# Tuning an antibody Fv against a helical Hpt domain surface

A surface that mixes hydrophobic and charged side chains poses a double problem: a binder must cover the nonpolar parts closely while giving any charge it buries a partner in place of water. The target here, an Hpt domain-containing protein from Alphaproteobacteria, presented such a site, with leucine, phenylalanine, methionine and alanine lying on helices beside acidic and basic residues. Every structure and binding verdict below came from computation, and none from experiment.

Target sequence: MTERPDQAGRGKGKKMLTNGRTKRRQASKTEAADPAIFDRAQLHQYTAGNGALERELIGLFLGQFAPIRAQLDAAQSGDDWKFAAHTLKGSARSIGAPKIAALAERLETMGYPGPKRRKQAILSELDRAMAAFAMEAEKVVG

Starting antibody: VH: EVQLQQSGAEVVRSGASVKLSCTASGFTSTFYIIHWVKQRPEKGLEWIGAILPGFGYTEYVPKFQGKATMTADTSSNTAYLQLSSLTSEDTAVYYCNAKDLTSKDGSDYWGQGTLVTVSA VL: DIVMTQSQKFMSTSVGDRVSITCKASQNVGSSLAWYQQKPGQSPKLMIYFASSRYTGVPDRFTGSGSGTDFTLTISNMQSEDLADYFCQQSYGSPFTFGAGTKLELK

Predicted starting complex, target first:
């Protein structure tokens, strides 16, 4: 049994966890609420199946995380915060990392300075999602 | 240049535990994965699992759940493999292998291997 | 588990020969296939990744080919330093799995 790389918050069925939304917990909305760690088809389509390009793009995406994560930690304005979160969201969408993109969007929407506990919870979840993404991405790069 | 130095050979009794180490030098990224691989002459190479030390994230092959425990100490750049409840089936050479996922050419580095011999 | 089969355990060859080593996967692994070389007393050395890409420092005489389930490592103009064990390994699915190896020997 491998560790659960797709279990950055998995193991349960339907998302009673999302039941606080003002729209009813619509089956269609609930069923789409947990984005994938790695959407290989998205990356494959973007690169037209070029494996060397996929490897390079994955490496660049992973390499940018430490600087962006530091920018989030060091942000002293709403503009700094939003720039870092927005950059991560865009990169994650392009590379096929919809879970990370969703977490980046939550950080962007929360704004600066944001509630301290909620901020740290999302950042911790982001770190776990990045680790899970890296483990899945290894299957593409090598 | 990345180098992986593994701990020395071990002779241990059946039923005991052993903890192997793999010390990395030369990495410039937090996105390197350490794999542990078991090799027995007639059974070939078996992947045990992987750890991403910068995040503490682990993945194990099911047959090694409970047998193997992977940890890391980022301050010393050392990954560890603990093997518990040793039997003769655990006698093998154990390799650490590292891949830097930010590398353009699929970086692949191997330690020299550690022989573990389980005595009755 | 994805089973990787190298049907020949030993191959006899001579310096200068063209040698082809095969590996079959029990299911489609795309191009997520690596070839490793291992000499006695040494750790494995990556030769080919992503089915056909040569790793840094690997001589041009090593060529990887195939996709899906059937893969081949070809050594053209075989040299004495190429005598070794060769393993395929898939990285398509967990757990990563290895072939049992093909040992090249002098004729």

Numbering is sequential along each chain. Antibody residues carry the label VH or VL, and all others belong to the target.

In the starting model, VH Phe31 rested on a hydrophobic patch formed by Leu62, Phe65, Met130 and Ala134. CDR-H2 covered Ala131 and Met135, VH His35 hydrogen-bonded to Glu138, and VL Tyr49 lay against Arg55. This design served as the first lead, and each candidate was made from the current lead.

## Candidate 1: VH I51F + L101R

VH I51F + L101R was predicted to be strongly deleterious and was dropped. In CDR-H3, VH Leu101 had lain against Leu62, Ala134 and Glu138, whereas VH Ile51 in CDR-H2 only grazed Met135. The candidate could not be placed reliably on the target, so its contacts were unknown. Arginine may have brought charge into too nonpolar a spot, or phenylalanine may have crowded its loop.

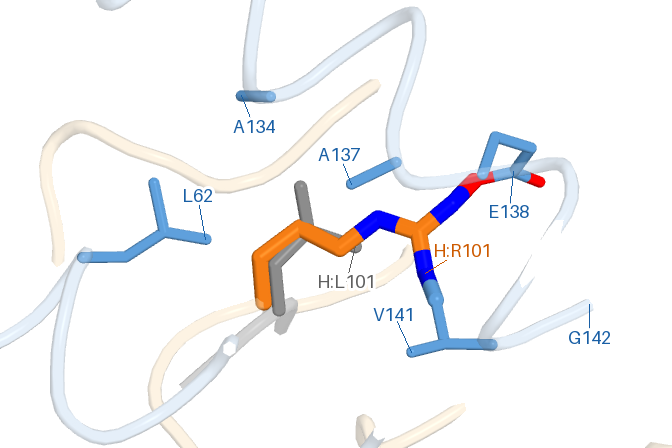
VH L101R is shown near target Leu62, Ala134 and Glu138, with the old side chain in gray, the new one in orange and target residues in blue. Dashes in these pictures mark polar contacts in a single prediction; the discussion ignores those that don't recur across predictions.

## Candidate 2: VH G106K

VH G106K gave a better predicted binder, which became the current lead. The CDR-H3 glycine had made no persistent contact, but lysine reached the backbone of Gly142 and formed a hydrogen bond. The antibody also shifted, and VH Lys99 gained a salt bridge to Glu138. These polar gains apparently outweighed the cost of placing the new lysine near positively charged Arg55.

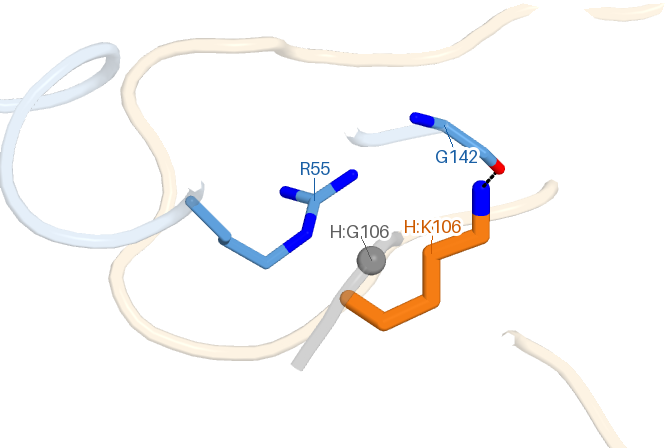
VH G106K is shown with target Arg55 and Gly142, the old binder laid onto the new pose.

## Candidate 3: VH P53S

With VH P53S, the antibody was far less likely to bind, by the model, and the lead was kept. Neither side chain at this CDR-H2 position contacted the target steadily. Elsewhere, VH Leu52 gained contact with Ala134 and VH Glu59 lost contact with Met135, an exchange that hardly explained so large an effect. Proline restricts the backbone, so it may have held the loop in shape.

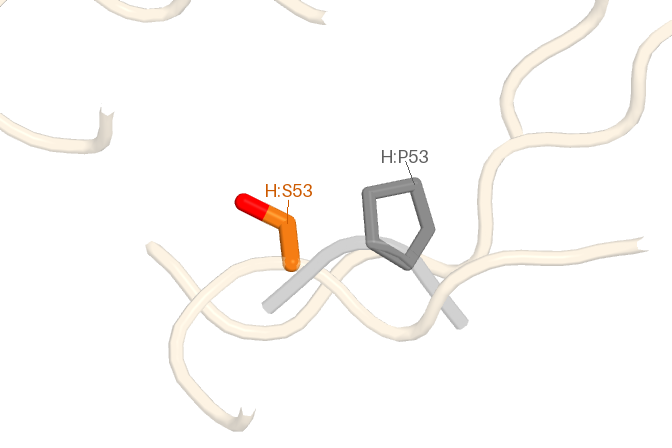
VH P53S is shown with no target residue close enough to draw.

## Candidate 4: VH I33L + T58N

VH I33L + T58N was computed to be highly unfavorable and was set aside. In CDR-H1, leucine touched Met135 and Glu138 just as isoleucine had, while VH position 58 in CDR-H2 made no lasting contact either way. The pose moved, and VH Glu59 left the like-charged Glu136, which would ordinarily help. The contacts therefore did not explain the result.

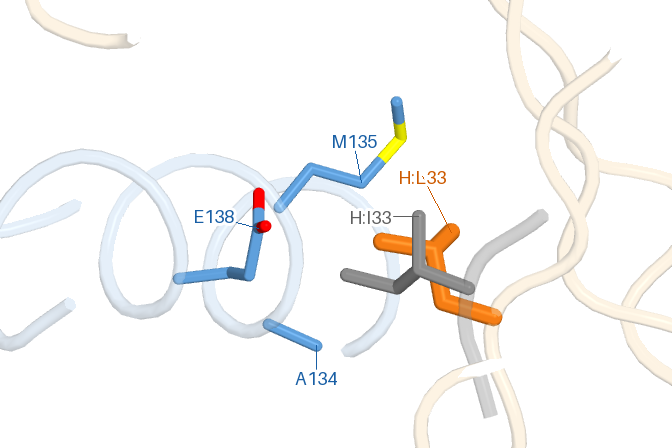
VH I33L is shown beside target Ala134, Met135 and Glu138.

## Candidate 5: VH L52F

VH L52F was predicted to weaken binding sharply, so leucine stayed. This CDR-H2 residue had sat against Ala131, and with phenylalanine no dependable complex emerged. An alanine on a helix lets a partner approach closely, which probably left too little room for a rigid aromatic ring.

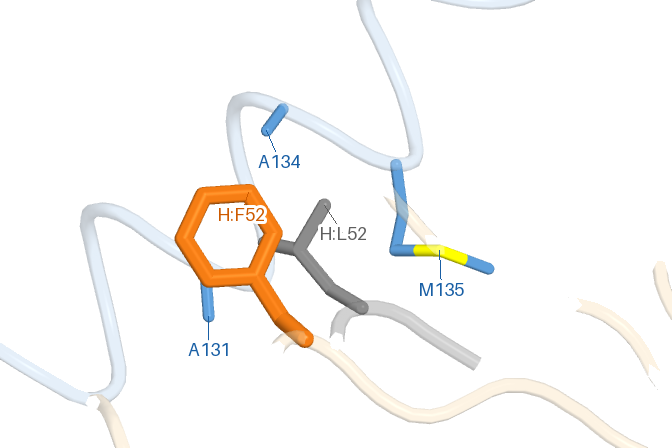
VH L52F is shown with target Ala131, Ala134 and Met135.

## Candidate 6: VH S103D + VH K106D + VL F96D

VH S103D + VH K106D + VL F96D made a poorer predicted binder and was not kept. In a shifted pose, VH Asp106 lacked the hydrogen bond to Gly142 and only brushed Arg55, while VH Asp103 lost serine's faint contact with that arginine. In CDR-L3, VL Asp96 gave up the ring's contact with Lys139. The three acids formed no salt bridges, suggesting that opposite charge is of little use without suitable reach and direction.

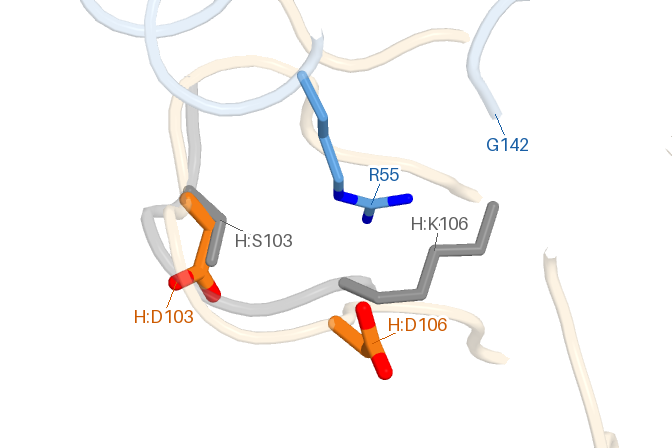
VH S103D + K106D is shown with target Arg55 and Gly142.

## Candidate 7: VH T30L + I33V

VH T30L + I33V was predicted to be beneficial, and both CDR-H1 substitutions entered the lead. VH Leu30 lightly touched Ala66, where threonine had made no steady contact. The shorter VH Val33 kept Met135 but no longer pressed on Glu138, and the pose adjusted. Wider nonpolar coverage or an easier fit beside the glutamate could have helped, but neither substitution was tested alone.

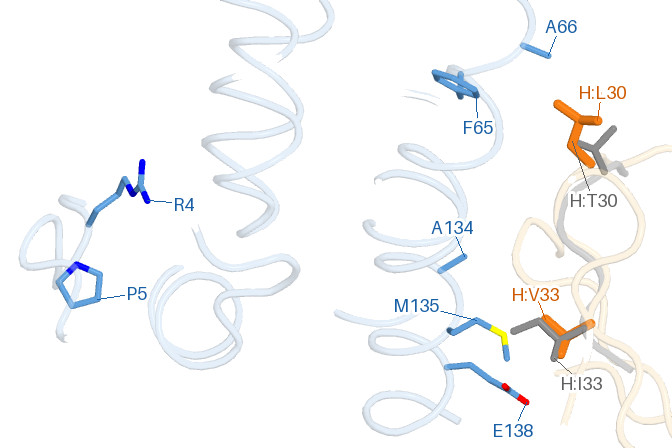
VH T30L + I33V is shown among target residues including Ala66, Met135 and Glu138.

## Candidate 8: VH G54S + VH S103N + VL F96W

VH G54S + VH S103N + VL F96W was predicted to strengthen binding, and all three were carried forward. VL Trp96 spanned Glu138 and Lys139, whereas phenylalanine in the preceding lead had covered only Lys139. Neither new VH residue contacted the target steadily.

As the pose shifted, VH Asp105 formed a salt bridge with Arg55, VL Phe50 settled against the same arginine, and VH Lys104 met Gly142. VH Leu101 left Leu62, and VH Lys99 lost its close packing with Glu138 while keeping the salt bridge. The broad indole plausibly suited the carbon stems of the two charged side chains, although the gain belonged to the whole set.

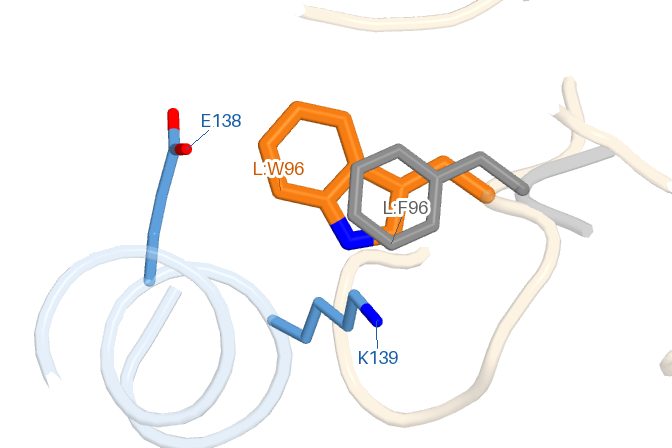
VL F96W is shown with target Glu138 and Lys139.

## Candidate 9: VH F31I + Y57T + K99R

The model rated VH F31I + Y57T + K99R much less likely to bind, leaving the lead unchanged. VH Phe31 had covered the hydrophobic patch, VH Tyr57 had lain along Arg128, Ala131, Ala132 and Met135, and VH Lys99 had paired with Glu138. No trustworthy arrangement was found for the candidate. Removing two aromatic surfaces was a plausible cause, though arginine's bulkier tip could also have contributed.

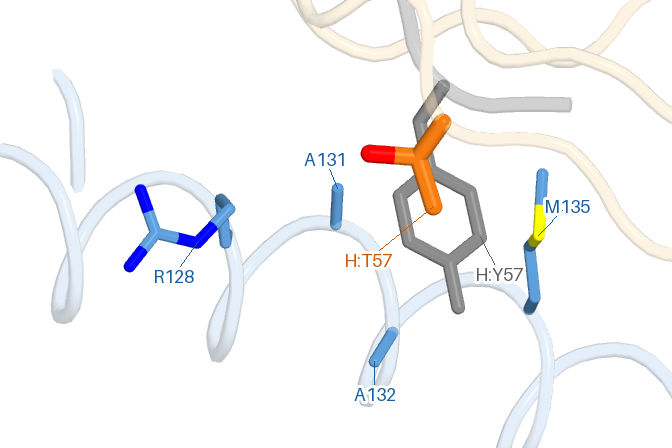
VH Y57T is shown with target Arg128, Ala131, Ala132 and Met135.

## Candidate 10: VH F31W + VH V33A + VL S32T

VH F31W + VH V33A + VL S32T yielded a far poorer predicted binder and was discarded. VH Trp31 retained the hydrophobic patch and added a hydrogen bond to the Leu62 backbone, but VH Ala33 merely skimmed Met135 and Glu138. In CDR-L1, VL Thr32 grazed Val140, where serine had also grazed Val141. VH Thr102 moved from Gly63 to Gly59, and VH Lys104 stopped resting on Gly142. Looser packing at Met135 or tryptophan's bulk may have outweighed the added hydrogen bond.

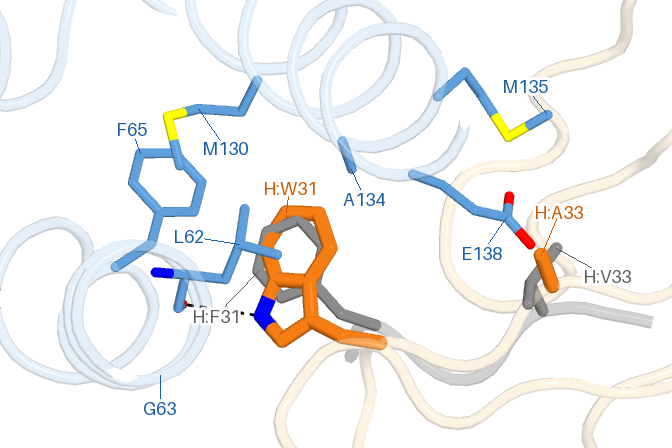
VH F31W + V33A is shown with target residues including Leu62, Phe65, Met130 and Met135.

## Candidate 11: VH T102N + VL S91Q + VL W96H

VH T102N + VL S91Q + VL W96H was computed to be unfavorable, so the lead stood. VH Thr102 had fitted against Leu62 and Gly63, but asparagine made only glancing contact with these and Gly59. VL His96 likewise only brushed Glu138 and Lys139, while VL Gln91 kept serine's faint contacts near the target's C-terminus. Two snug contacts had loosened, which probably accounted for the decline.

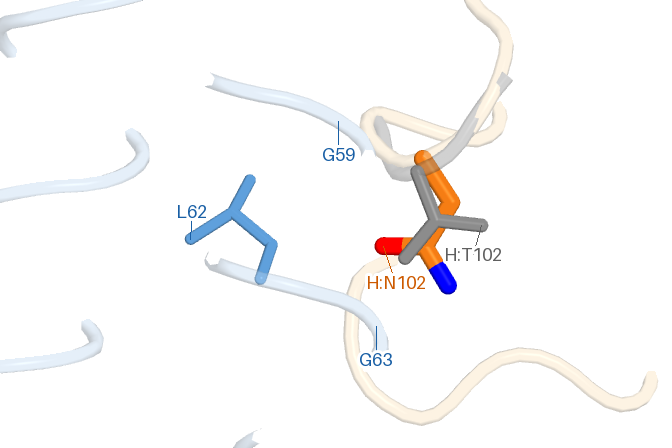
VH T102N is shown with target Gly59, Leu62 and Gly63.

## Candidate 12: VH F55M + VL Y92W

A large weakening of binding was predicted for VH F55M + VL Y92W, and neither was retained. VH Met55 kept Phe65 and Ala131 but lost the ring's contact with Asp127, and VH Leu52 came away from Met135. VL Tyr92 had lightly touched Arg40, Lys139 and Val140; tryptophan leaned on Arg40 and hydrogen-bonded to it through its own backbone. That addition seemingly could not offset thinner CDR-H2 packing, though it may have carried its own cost.

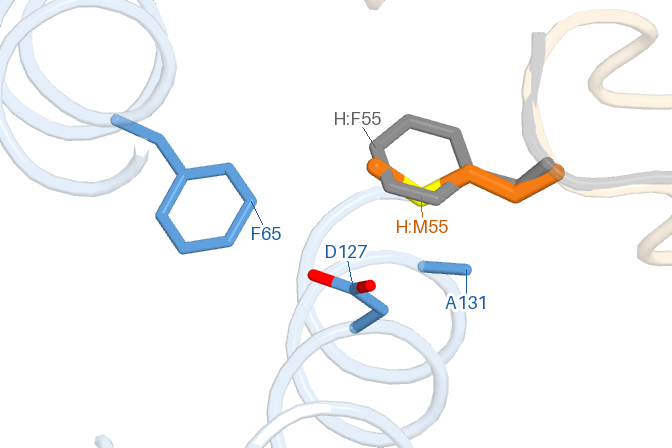
VH F55M is shown with target Phe65, Asp127 and Ala131.

## Candidate 13: VH Y57A

VH Y57A was predicted to be deleterious, and tyrosine remained. Its ring had stretched along the helix from Arg128 to Met135, whereas alanine scarcely reached Ala131 and Met135. CDR-H3 changed too: VH Leu101 regained Leu62 and VH Lys106 regained its hydrogen bond to Gly142, but VH Lys104 lost its packing there and VH Asp105 lost its salt bridge. This single substitution isolated the tyrosine's value, which likely lay in covering a flat, alanine-rich surface.

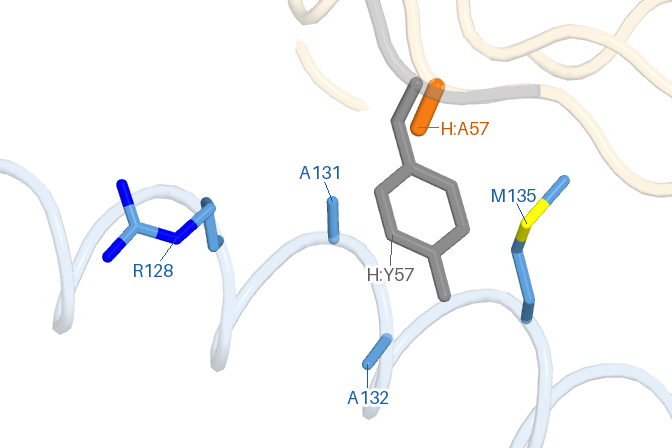
VH Y57A is shown with target Arg128, Ala131, Ala132 and Met135.

## Candidate 14: VH F55V + T102P

VH F55V + T102P was computed to be very unfavorable and was not adopted. VH Phe55 had contacted Phe65, Asp127 and Ala131, and VH Thr102 had met Leu62 and Gly63. The model found no convincing placement for the candidate. Valine may have been too short, or proline may have distorted CDR-H3.

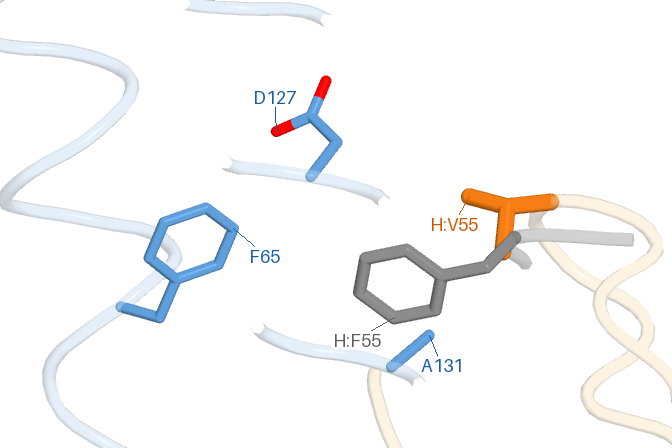
VH F55V is shown with target Phe65, Asp127 and Ala131, the variant laid onto the earlier design's pose.

## The resulting antibody

Candidate 8 was the best design overall and a far better predicted binder than the start, with a confidently modelled interface. It carried VH T30L + I33V + G54S + S103N + G106K together with VL F96W.

Final sequence: VH: EVQLQQSGAEVVRSGASVKLSCTASGFTSLFYVIHWVKQRPEKGLEWIGAILPSFGYTEYVPKFQGKATMTADTSSNTAYLQLSSLTSEDTAVYYCNAKDLTNKDKSDYWGQGTLVTVSA VL: DIVMTQSQKFMSTSVGDRVSITCKASQNVGSSLAWYQQKPGQSPKLMIYFASSRYTGVPDRFTGSGSGTDFTLTISNMQSEDLADYFCQQSYGSPWTFGAGTKLELK

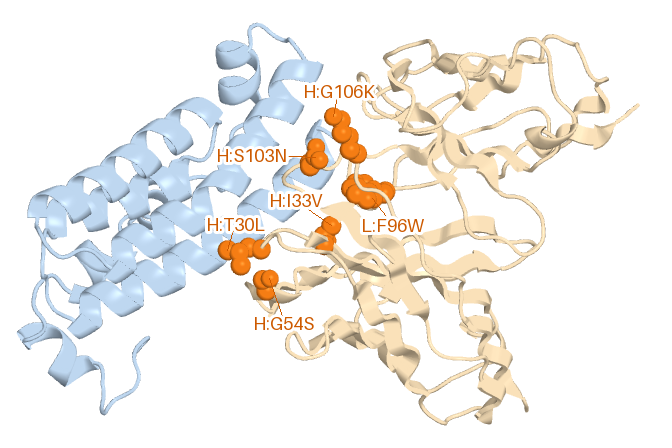
The whole final complex is shown with the target in pale blue, the binder in pale orange and side chains that differ from the start as orange spheres.

## What this target wants from a binder

The predictions favored close nonpolar coverage of the helices: VH Phe31 on the Leu62 patch, VH Phe55 by Phe65, and VH Tyr57 along Ala131 to Met135. Aliphatic residues completed this surface, with leucine at VH 30, 52 and 101 and valine at VH 33, alongside the compact VH Thr102.

They also favored well-placed partners for the charges. VH His35 and VH Lys99 engaged Glu138, VH Glu59 paired with Lys139, VL Trp96 covered both target residues, and VH Asp105 paired with Arg55. Lysine was preferred over glycine at VH 106, although VH Lys104 held the Gly142 backbone in the final model.

Single substitutions argued most clearly against phenylalanine at VH 52, serine in place of VH Pro53 and alanine at VH 57. Combined substitutions warned, less specifically, against shrinking the other contacting aromatics, putting charge at VH 101 and adding acids that reach no partner.